Mutations at the interface of an antibody Fv and a tail assembly protein

The surface that the antibody covers on its target, a tail assembly protein, is mostly helical and falls into two patches. The heavy chain lies over hydrophobic and acidic side chains from the middle and C-terminal parts of the sequence, while the light chain meets the lysine-bearing N-terminal helix. Nothing here has been measured: all structures and effects come from a model that predicts protein structure.

Target sequence, possibly one domain of the protein: MATFTLEKLREAADKKYAPTVIEAGDDSFTLQNLLRMEDSRRKRVSKLLEKADALSDEKEASTDFDATVKIFREIVVEAEANGRGKELVELVNDDAVLIDVVTAWLEASQAGEV

Starting Fv: VH: EVQLQQSGPELVQPGASVKISCKTSGYYLRFGTIHWVKQSHGKSLEWIGGINLFTGTTSYKQSFKDKATLTVDKSSSTAYMELNSLTSEDSAVYYCATIKQGYWGQGTLVTVSA VL: DILLTQSPAILSVSPGERVSFSCRASQSIDLDLHWFQQRINGSPRLLIEYVVLLNSGIPSRFSGSGSGTDFTLTINSVESEDIADYYCQQRYSSSPTFGSGTKLEIK

In silico complex, binder last:
Amino acid sequence: MATFTLEKLREAADKKYAPTVIEAGDDSFTLQNLLRMEDSRRKRVSKLLEKADALSDEKEASTDFDATVKIFREIVVEAEANGRGKELVELVNDDAVLIDVVTAWLEASQAGEV
Amino acid sequence: EVQLQQSGPELVQPGASVKISCKTSGYYLRFGTIHWVKQSHGKSLEWIGGINLFTGTTSYKQSFKDKATLTVDKSSSTAYMELNSLTSEDSAVYYCATIKQGYWGQGTLVTVSA
Amino acid sequence: DILLTQSPAILSVSPGERVSFSCRASQSIDLDLHWFQQRINGSPRLLIEYVVLLNSGIPSRFSGSGSGTDFTLTINSVESEDIADYYCQQRYSSSPTFGSGTKLEIK
Repeated sequence: MATFTLEKLREAADKKYAPTVIEAGDDSFTLQNLLRMEDSRRKRVSKLLEKADALSDEKEASTDFDATVKIFREIVVEAEANGRGKELVELVNDDAVLIDVVTAWLEASQAGEV
Repeated sequence: EVQLQQSGPELVQPGASVKISCKTSGYYLRFGTIHWVKQSHGKSLEWIGGINLFTGTTSYKQSFKDKATLTVDKSSSTAYMELNSLTSEDSAVYYCATIKQGYWGQGTLVTVSA
Repeated sequence: DILLTQSPAILSVSPGERVSFSCRASQSIDLDLHWFQQRINGSPRLLIEYVVLLNSGIPSRFSGSGSGTDFTLTINSVESEDIADYYCQQRYSSSPTFGSGTKLEIK
């Protein structure tokens, strides 16, 4: 028989589902863990991820990059906890950095779990 | 669901190189990382490194930086690990894995004779 | 590198007994301790994440406890299918490490 306190379970879950924090000078942005997002937002992000995944089946590699970056911007807007996602996208202003931010967030969110 | 299918066993001579493949299928989000783990006979598991399937970004345990090279073929969703300058110390089973999601390949036995 | 020391190397128990596996870290790793099972000729199987979170499909007879440097995996009532090697893993550092393992034998 296993016995847990709610506090221990919550503490472990907070570690497992931690947000991704982006610091820029004195500013701080919080990308919510995918599994901790409000249900309607999570479903929209999941659909965006499916769309990005589907791009690899197309034969236009150059348009795949630009289309992926566009989708990733939308993901950041949805995932930012305080409605500041658009501000973060503008601040980053570098497609390679944006990709790094989103891929780090995906790793932390354990995306692909069913 | 997610499956990681590895290439078959290898019997090689000292000084040679070997390239092991890890084909992913059912992997929902192709923006994640494939990790490689070594297990010598009767010994524990040792993390070698990882490669992000989308960006190709690699990370390596320092002791493996001169031993292992990780690559990815996006079109076939296949990750590769090449081991160079093989010695008897490299004889082991090698796994690919999505460590956070808990999916592991079946393992590839590498035997360096002599 | 964070060293994980598992003890004992071998546990030999009868079916239905309660068994506990010890994992000690060389420094505090908070709750970033995970447990794996590996049956003979099998791949590692994730049992528990973050000390206490049971992975999907893992029987409730498995549980974990501890924090900081001392961690325990427990099987409340051992079954024959539990014959395996058990490993702890830390992901606290950027270079994950595994413990040396404990072999579970059934008498």

Numbering is sequential along each chain. Each design is built on and compared with the baseline, the best Fv so far.

The first design has tyrosine in place of both heavy-chain Gly32 and light-chain Leu31, and is predicted to bind better. Where glycine only grazes target Glu107, Tyr32 lies against Leu106 and Glu107 and hydrogen-bonds to the backbone of Ala111 and Gly112, apparently filling vacant space. Light-chain Tyr31 adds a hydrogen bond to target Glu11 and contact with Lys15. Either could account for the gain, and both enter the baseline.

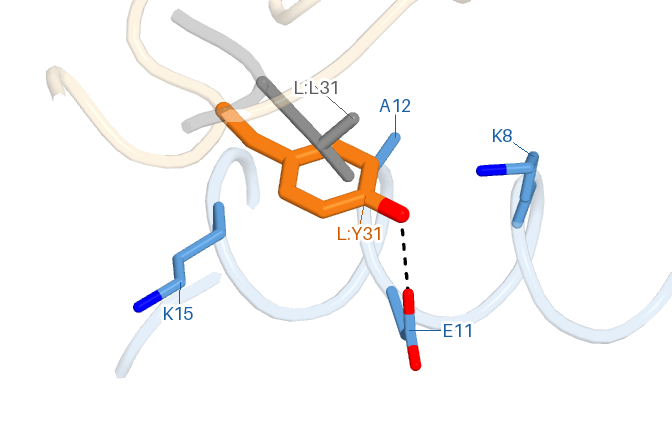
Tyrosine in place of light-chain Leu31 near target Glu11, Ala12 and Lys15, with the old side chain gray, the new one orange and the target blue. In every panel, a dashed line is a polar contact in that particular model; the description keeps to bonds found in a majority of the models.

Tyrosine in place of light-chain Asp30, with asparagine in place of light-chain Leu53, is expected to hurt. The salt bridge from Asp30 to target Lys15 disappears, and tyrosine finds no lasting partner. Asn53 still meets target Lys16 but leaves Ala12, whose methyl group probably suits leucine better.

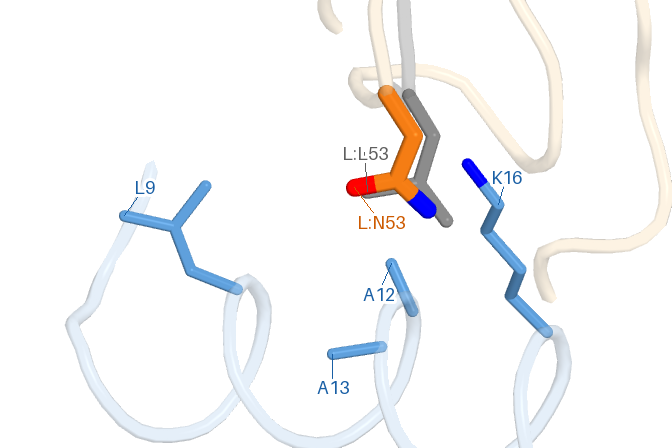
Asparagine in place of light-chain Leu53, with target Ala12 and Lys16.

With proline in place of heavy-chain Ile99 and leucine back in place of light-chain Tyr31, the design ranks higher. Ile99 has no stable contact, whereas proline rests against target Glu107 and may stiffen CDR-H3. Leu31 still touches target Glu11 and Lys15, and the lost tyrosine hydrogen bond appears dispensable. Both mutations are carried forward.

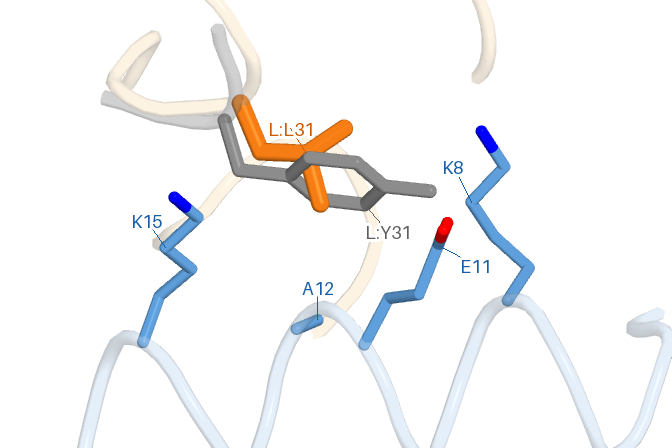
Leucine in place of light-chain Tyr31, with target Glu11 and Lys15.

Lysine in place of each of heavy-chain Arg30, Thr33 and Pro99 scores far below the baseline. Lys30 pairs with target Asp53 but lacks arginine's salt bridge to Asp64 and hydrogen bond to the Ala52 backbone. Lys33 keeps the backbone hydrogen bond to target Glu107 and loses the one from the threonine hydroxyl. Lys99 does form a salt bridge with Glu107, so matching charge alone seems insufficient here.

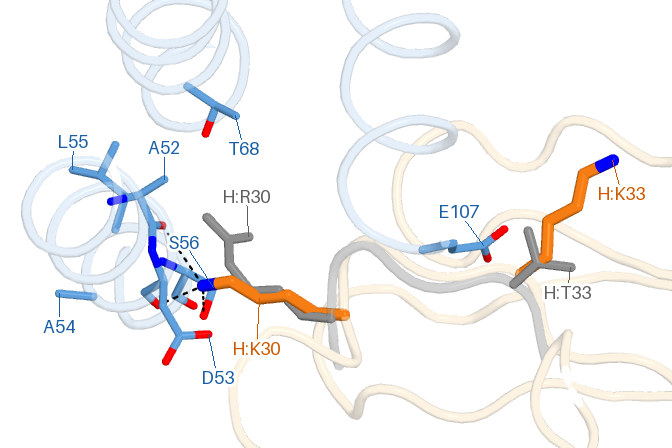
Lysines in place of heavy-chain Arg30 and Thr33, with target Ala52, Asp53 and Glu107.

For serine in place of heavy-chain Arg30 and tryptophan in place of heavy-chain Tyr32, the predicted effect is negative. Serine hydrogen-bonds to target Asp53 and Ser56 but has no charge to offer Asp64. Tryptophan sits against target Gly112 and Glu113, giving up Leu106, Glu107 and tyrosine's hydrogen bonds, perhaps because it is too bulky for the same space.

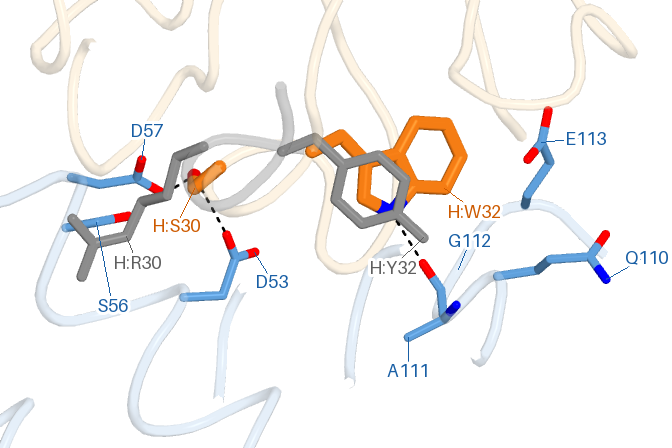
Serine and tryptophan in place of heavy-chain Arg30 and Tyr32, with target Asp53, Ser56, Gly112 and Glu113.

A design with tryptophan in place of heavy-chain Phe31 and phenylalanine in place of light-chain Tyr50 ranks lower. Phe31 nestles among target Ala52, Asp53, Thr68, Phe72 and Leu106. The larger indole loses Asp53 and Thr68, and neighboring heavy-chain Tyr28 and Arg30 lose hydrogen bonds. Light-chain Phe50 keeps target Ala12, Lys15 and Lys16, making tryptophan the likelier cause.

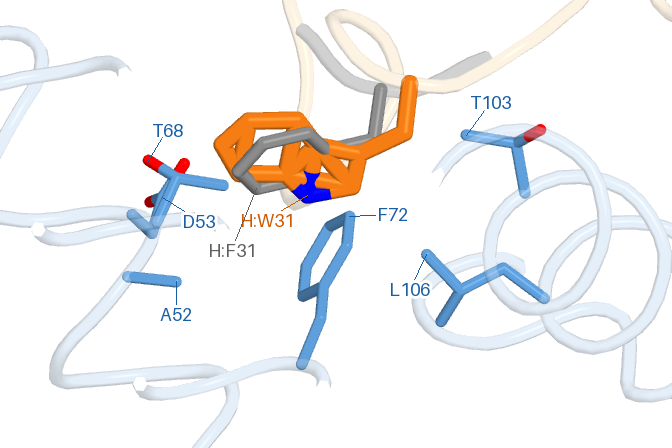
Tryptophan in place of heavy-chain Phe31, with target Ala52, Phe72 and Leu106.

Threonine in place of Tyr32, serine in place of Thr33 and proline in place of Lys100, all heavy-chain mutations, are together expected to hurt. Thr32 makes no persistent contact, probably being too short to reach target Leu106. Ser33 hydrogen-bonds to target Glu107 through its side chain but no longer through its backbone. Pro100 touches target Gln110 as lysine does.

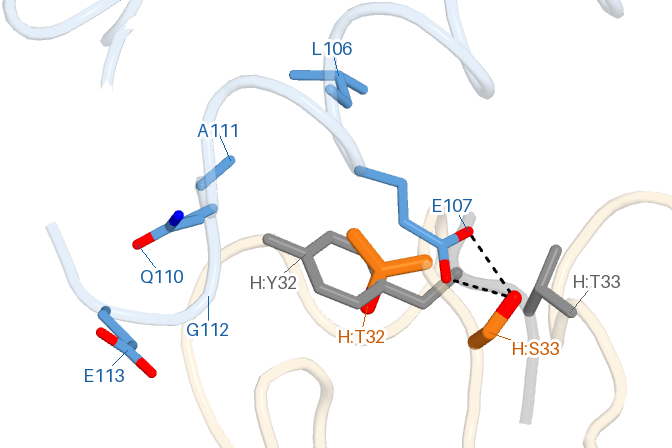
Threonine and serine in place of heavy-chain Tyr32 and Thr33, with target Leu106 and Glu107.

The Fv is predicted to bind worse with proline in place of heavy-chain Phe54 and phenylalanine in place of heavy-chain Tyr103. Phe54 spans target Phe65, Thr68 and Ile99, while the compact proline meets only Ile99 and Thr103. Since heavy-chain Phe103 retains contact with target Glu113, the uncovered hydrophobic surface is the more plausible explanation.

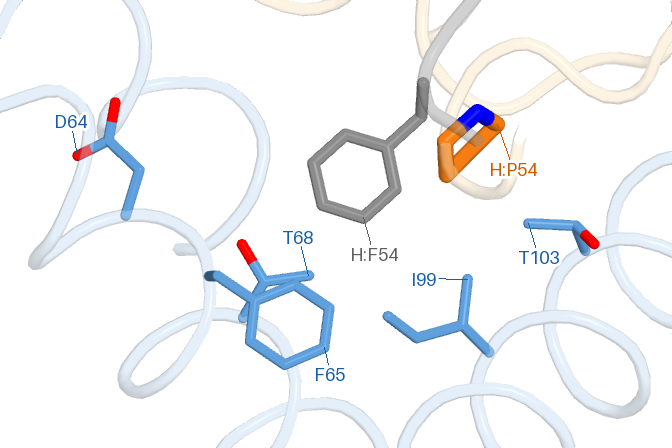
Proline in place of heavy-chain Phe54, with target Phe65, Thr68, Ile99 and Thr103.

Lysine in place of heavy-chain Tyr32, isoleucine in place of heavy-chain Thr98 and phenylalanine in place of light-chain Tyr50 give a design that scores below the baseline. Lys32 merely brushes target Leu106, Glu107 and Gln110, forming no salt bridge despite the nearby acid. Ile98 loses threonine's faint contact with target Glu113, and light-chain Phe50 again keeps its partners. The weakened contact at heavy-chain position 32 may matter most.

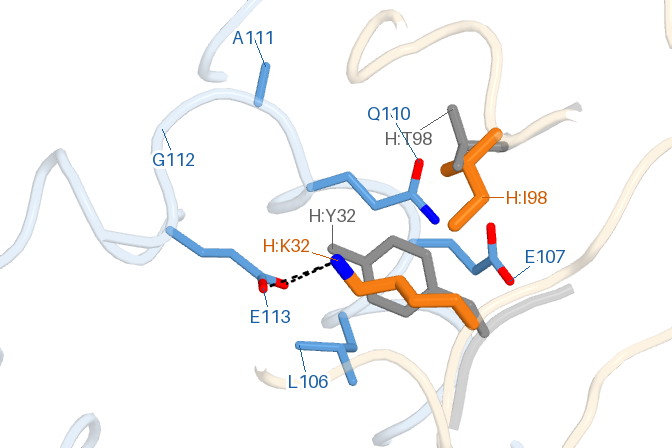
Lysine and isoleucine in place of heavy-chain Tyr32 and Thr98, with target Leu106, Glu107 and Glu113.

Tryptophan in place of light-chain Leu31 and phenylalanine in place of light-chain Leu54 leave the ranking about the same. Trp31 adds target Lys8 and Ala12 to leucine's contacts, and light-chain Phe54 reaches target Phe4, although light-chain Val52 loses Lys8. The extra aromatic surface brings no clear predicted benefit, and the baseline stands.

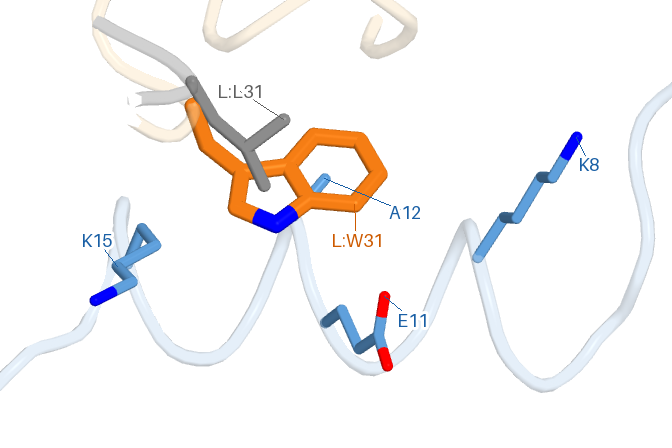
Tryptophan in place of light-chain Leu31, with target Lys8, Glu11, Ala12 and Lys15.

The predicted effect of proline in place of heavy-chain Phe31, with methionine in place of light-chain Leu31, is strongly negative. Proline only skims target Thr103 and Leu106, vacating the site beside Phe72, and heavy-chain Tyr28 and Arg30 lose hydrogen bonds to target Ala52 or Asp53. Methionine makes the same contacts as the tolerated light-chain tryptophan. Loss of the phenyl ring, possibly with distortion of CDR-H1, is therefore the probable cause.

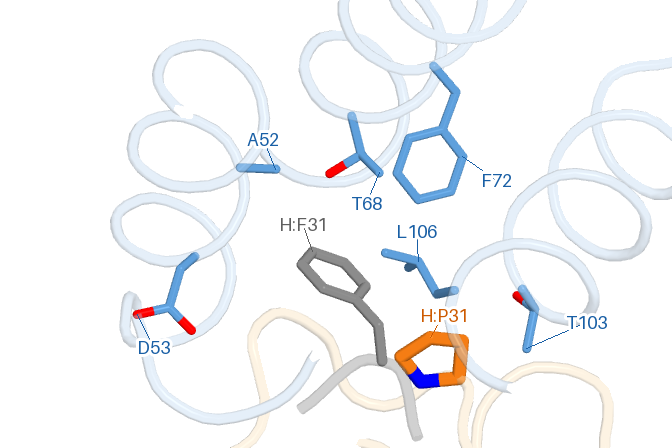
Proline in place of heavy-chain Phe31, with target Phe72, Thr103 and Leu106.

A heavy chain with lysine in place of Tyr27, leucine in place of Tyr32 and proline in place of Gly102 is expected to help. Tyr27 hardly meets the target, whereas Lys27 forms a salt bridge with its Glu50. Leu32 keeps target Leu106 and Glu107 without tyrosine's hydrogen bonds, suggesting that nonpolar fit is what counts there. Pro102 presses against target Glu113, which also gains contacts from heavy-chain Thr98, Pro99 and Lys100. The contributions cannot be separated, and all three mutations join the baseline.

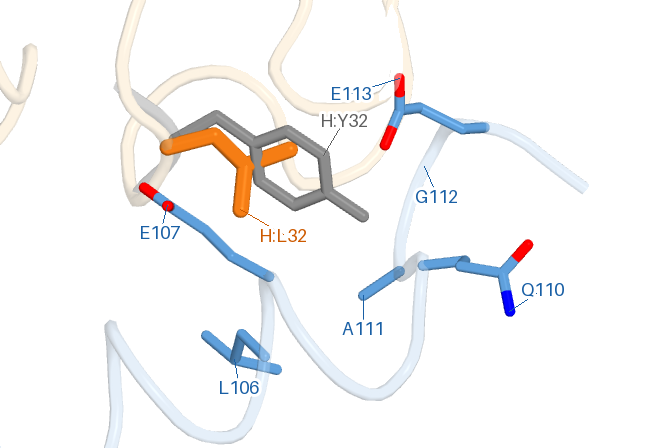
Leucine in place of heavy-chain Tyr32, with target Leu106 and Glu107.

Methionine in place of Phe31, valine in place of Thr55 and serine in place of Thr98, all in the heavy chain, rank lower. Methionine retains target Ala52, Asp53 and Phe72 but loses Thr68 and Leu106, so a flexible chain seems to fill this site less well than a flat ring. Val55 gains firmer contact with target Ile99, and Ser98 preserves threonine's hydrogen bond to target Glu113.

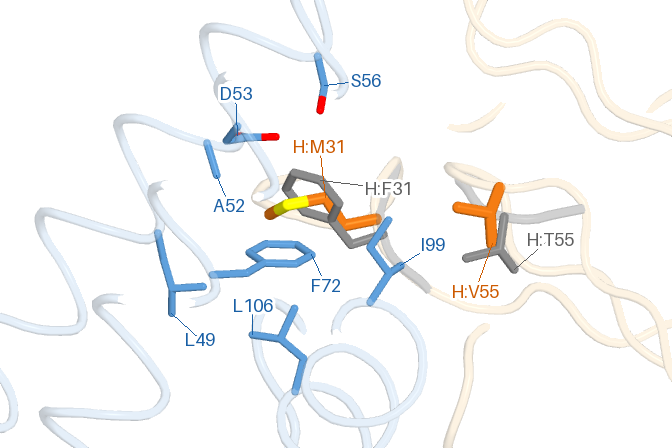
Methionine and valine in place of heavy-chain Phe31 and Thr55, with target Phe72, Ile99 and Leu106.

With phenylalanine in place of heavy-chain Tyr103 and histidine in place of light-chain Val52, predicted binding is essentially unchanged. Phe103 still touches target Glu113, so the hydroxyl appears unnecessary. His52 stays beside target Lys8 and trades Phe4 for Ala12. Neither mutation is adopted.

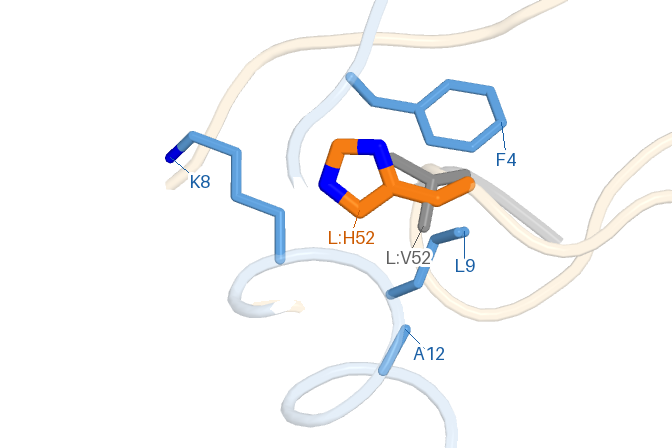
Histidine in place of light-chain Val52, with target Phe4, Lys8 and Ala12.

Phenylalanine in place of heavy-chain Tyr28, with methionine in place of light-chain Tyr50, scores level with the baseline. Phe28 keeps target Leu49, Glu50, Asp53, Ala111 and Gly112, and the hydrogen bond to Asp53 survives because it comes from the antibody backbone. Met50 covers target Ala12, Lys15 and Lys16 as tyrosine does. Neither hydroxyl seems needed, and the baseline is retained.

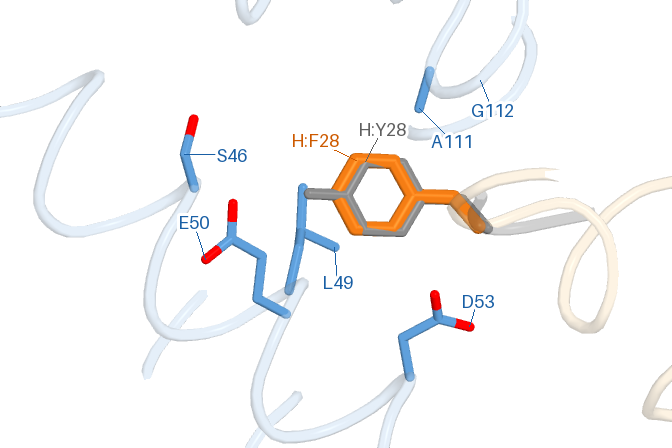
Phenylalanine in place of heavy-chain Tyr28, with target Leu49, Glu50 and Asp53.

Tyrosine in place of Lys27, valine in place of Thr57 and isoleucine in place of Pro99, all heavy-chain mutations, are predicted to weaken binding. The salt bridge to target Glu50 goes, and tyrosine only brushes the C-terminal tail. Ile99 keeps target Glu107 but loses Glu113, while Val57 drops a marginal contact with Asp100. Either return to a starting residue could be responsible.

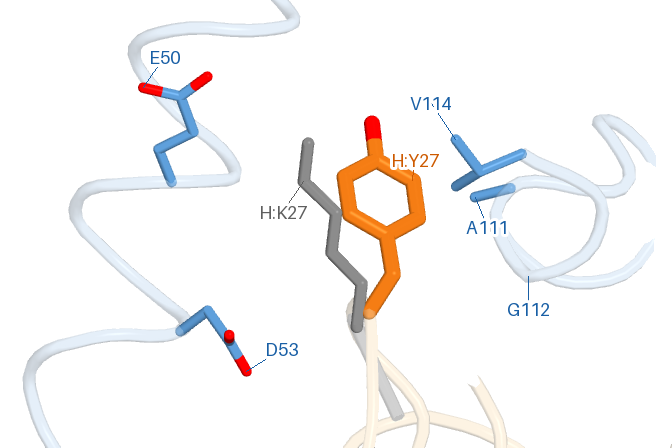
Tyrosine in place of heavy-chain Lys27, with target Glu50, Ala111, Gly112 and Val114.

When tyrosine in place of heavy-chain Lys27 comes with serine in place of heavy-chain Thr33, the design ranks lower. Tyrosine now hydrogen-bonds to target Glu50 but supplies no opposite charge, and neighboring Tyr28 loses its hold on target Glu50 and Asp53. Ser33 preserves threonine's hydrogen bonds to target Glu107. This points to the loss of lysine, though a cost from serine is not excluded.

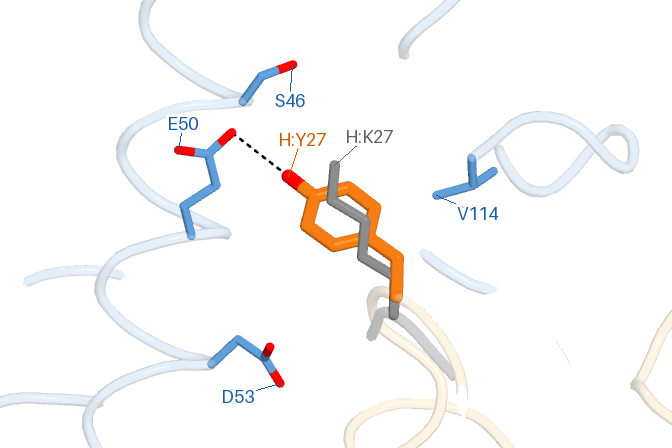
Tyrosine in place of heavy-chain Lys27, with target Glu50 and Asp53.

The best design overall carries heavy-chain Lys27, Leu32, Pro99 and Pro102 with the original light chain. It ranks far higher than the starting Fv, and its interface is predicted with confidence.

Final Fv: VH: EVQLQQSGPELVQPGASVKISCKTSGKYLRFLTIHWVKQSHGKSLEWIGGINLFTGTTSYKQSFKDKATLTVDKSSSTAYMELNSLTSEDSAVYYCATPKQPYWGQGTLVTVSA VL: DILLTQSPAILSVSPGERVSFSCRASQSIDLDLHWFQQRINGSPRLLIEYVVLLNSGIPSRFSGSGSGTDFTLTINSVESEDIADYYCQQRYSSSPTFGSGTKLEIK

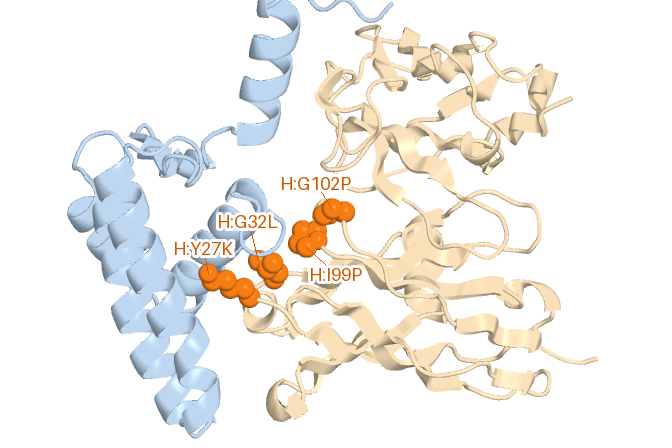
The final complex, with the target pale blue, the Fv pale orange and side chains that differ from the start as orange spheres.

Against this target, the predictions favor a heavy chain that fits the hydrophobic surface closely, with phenylalanine at 31 beside target Phe72 and Leu106, leucine or tyrosine at 32 against Leu106 and Glu107, and phenylalanine at 54 over Thr68 and Ile99. For the surrounding acids they favor heavy-chain Lys27 at target Glu50, Arg30 at Asp53 and Asp64, Thr33 at Glu107, and prolines at 99 and 102 near Glu113. Either phenylalanine or tyrosine serves at heavy-chain 28 and 103. In the light chain, they favor keeping Asp30 opposite target Lys15 and Leu53 against Ala12, while positions 31, 50 and 52 tolerate some variation. Because the mutations come in groups, each preference is an inference, but the predictions argue against replacing heavy-chain Phe31, Phe54 or Arg30, against tryptophan, threonine or lysine at heavy-chain 32, and against adding lysines merely because an acid is near.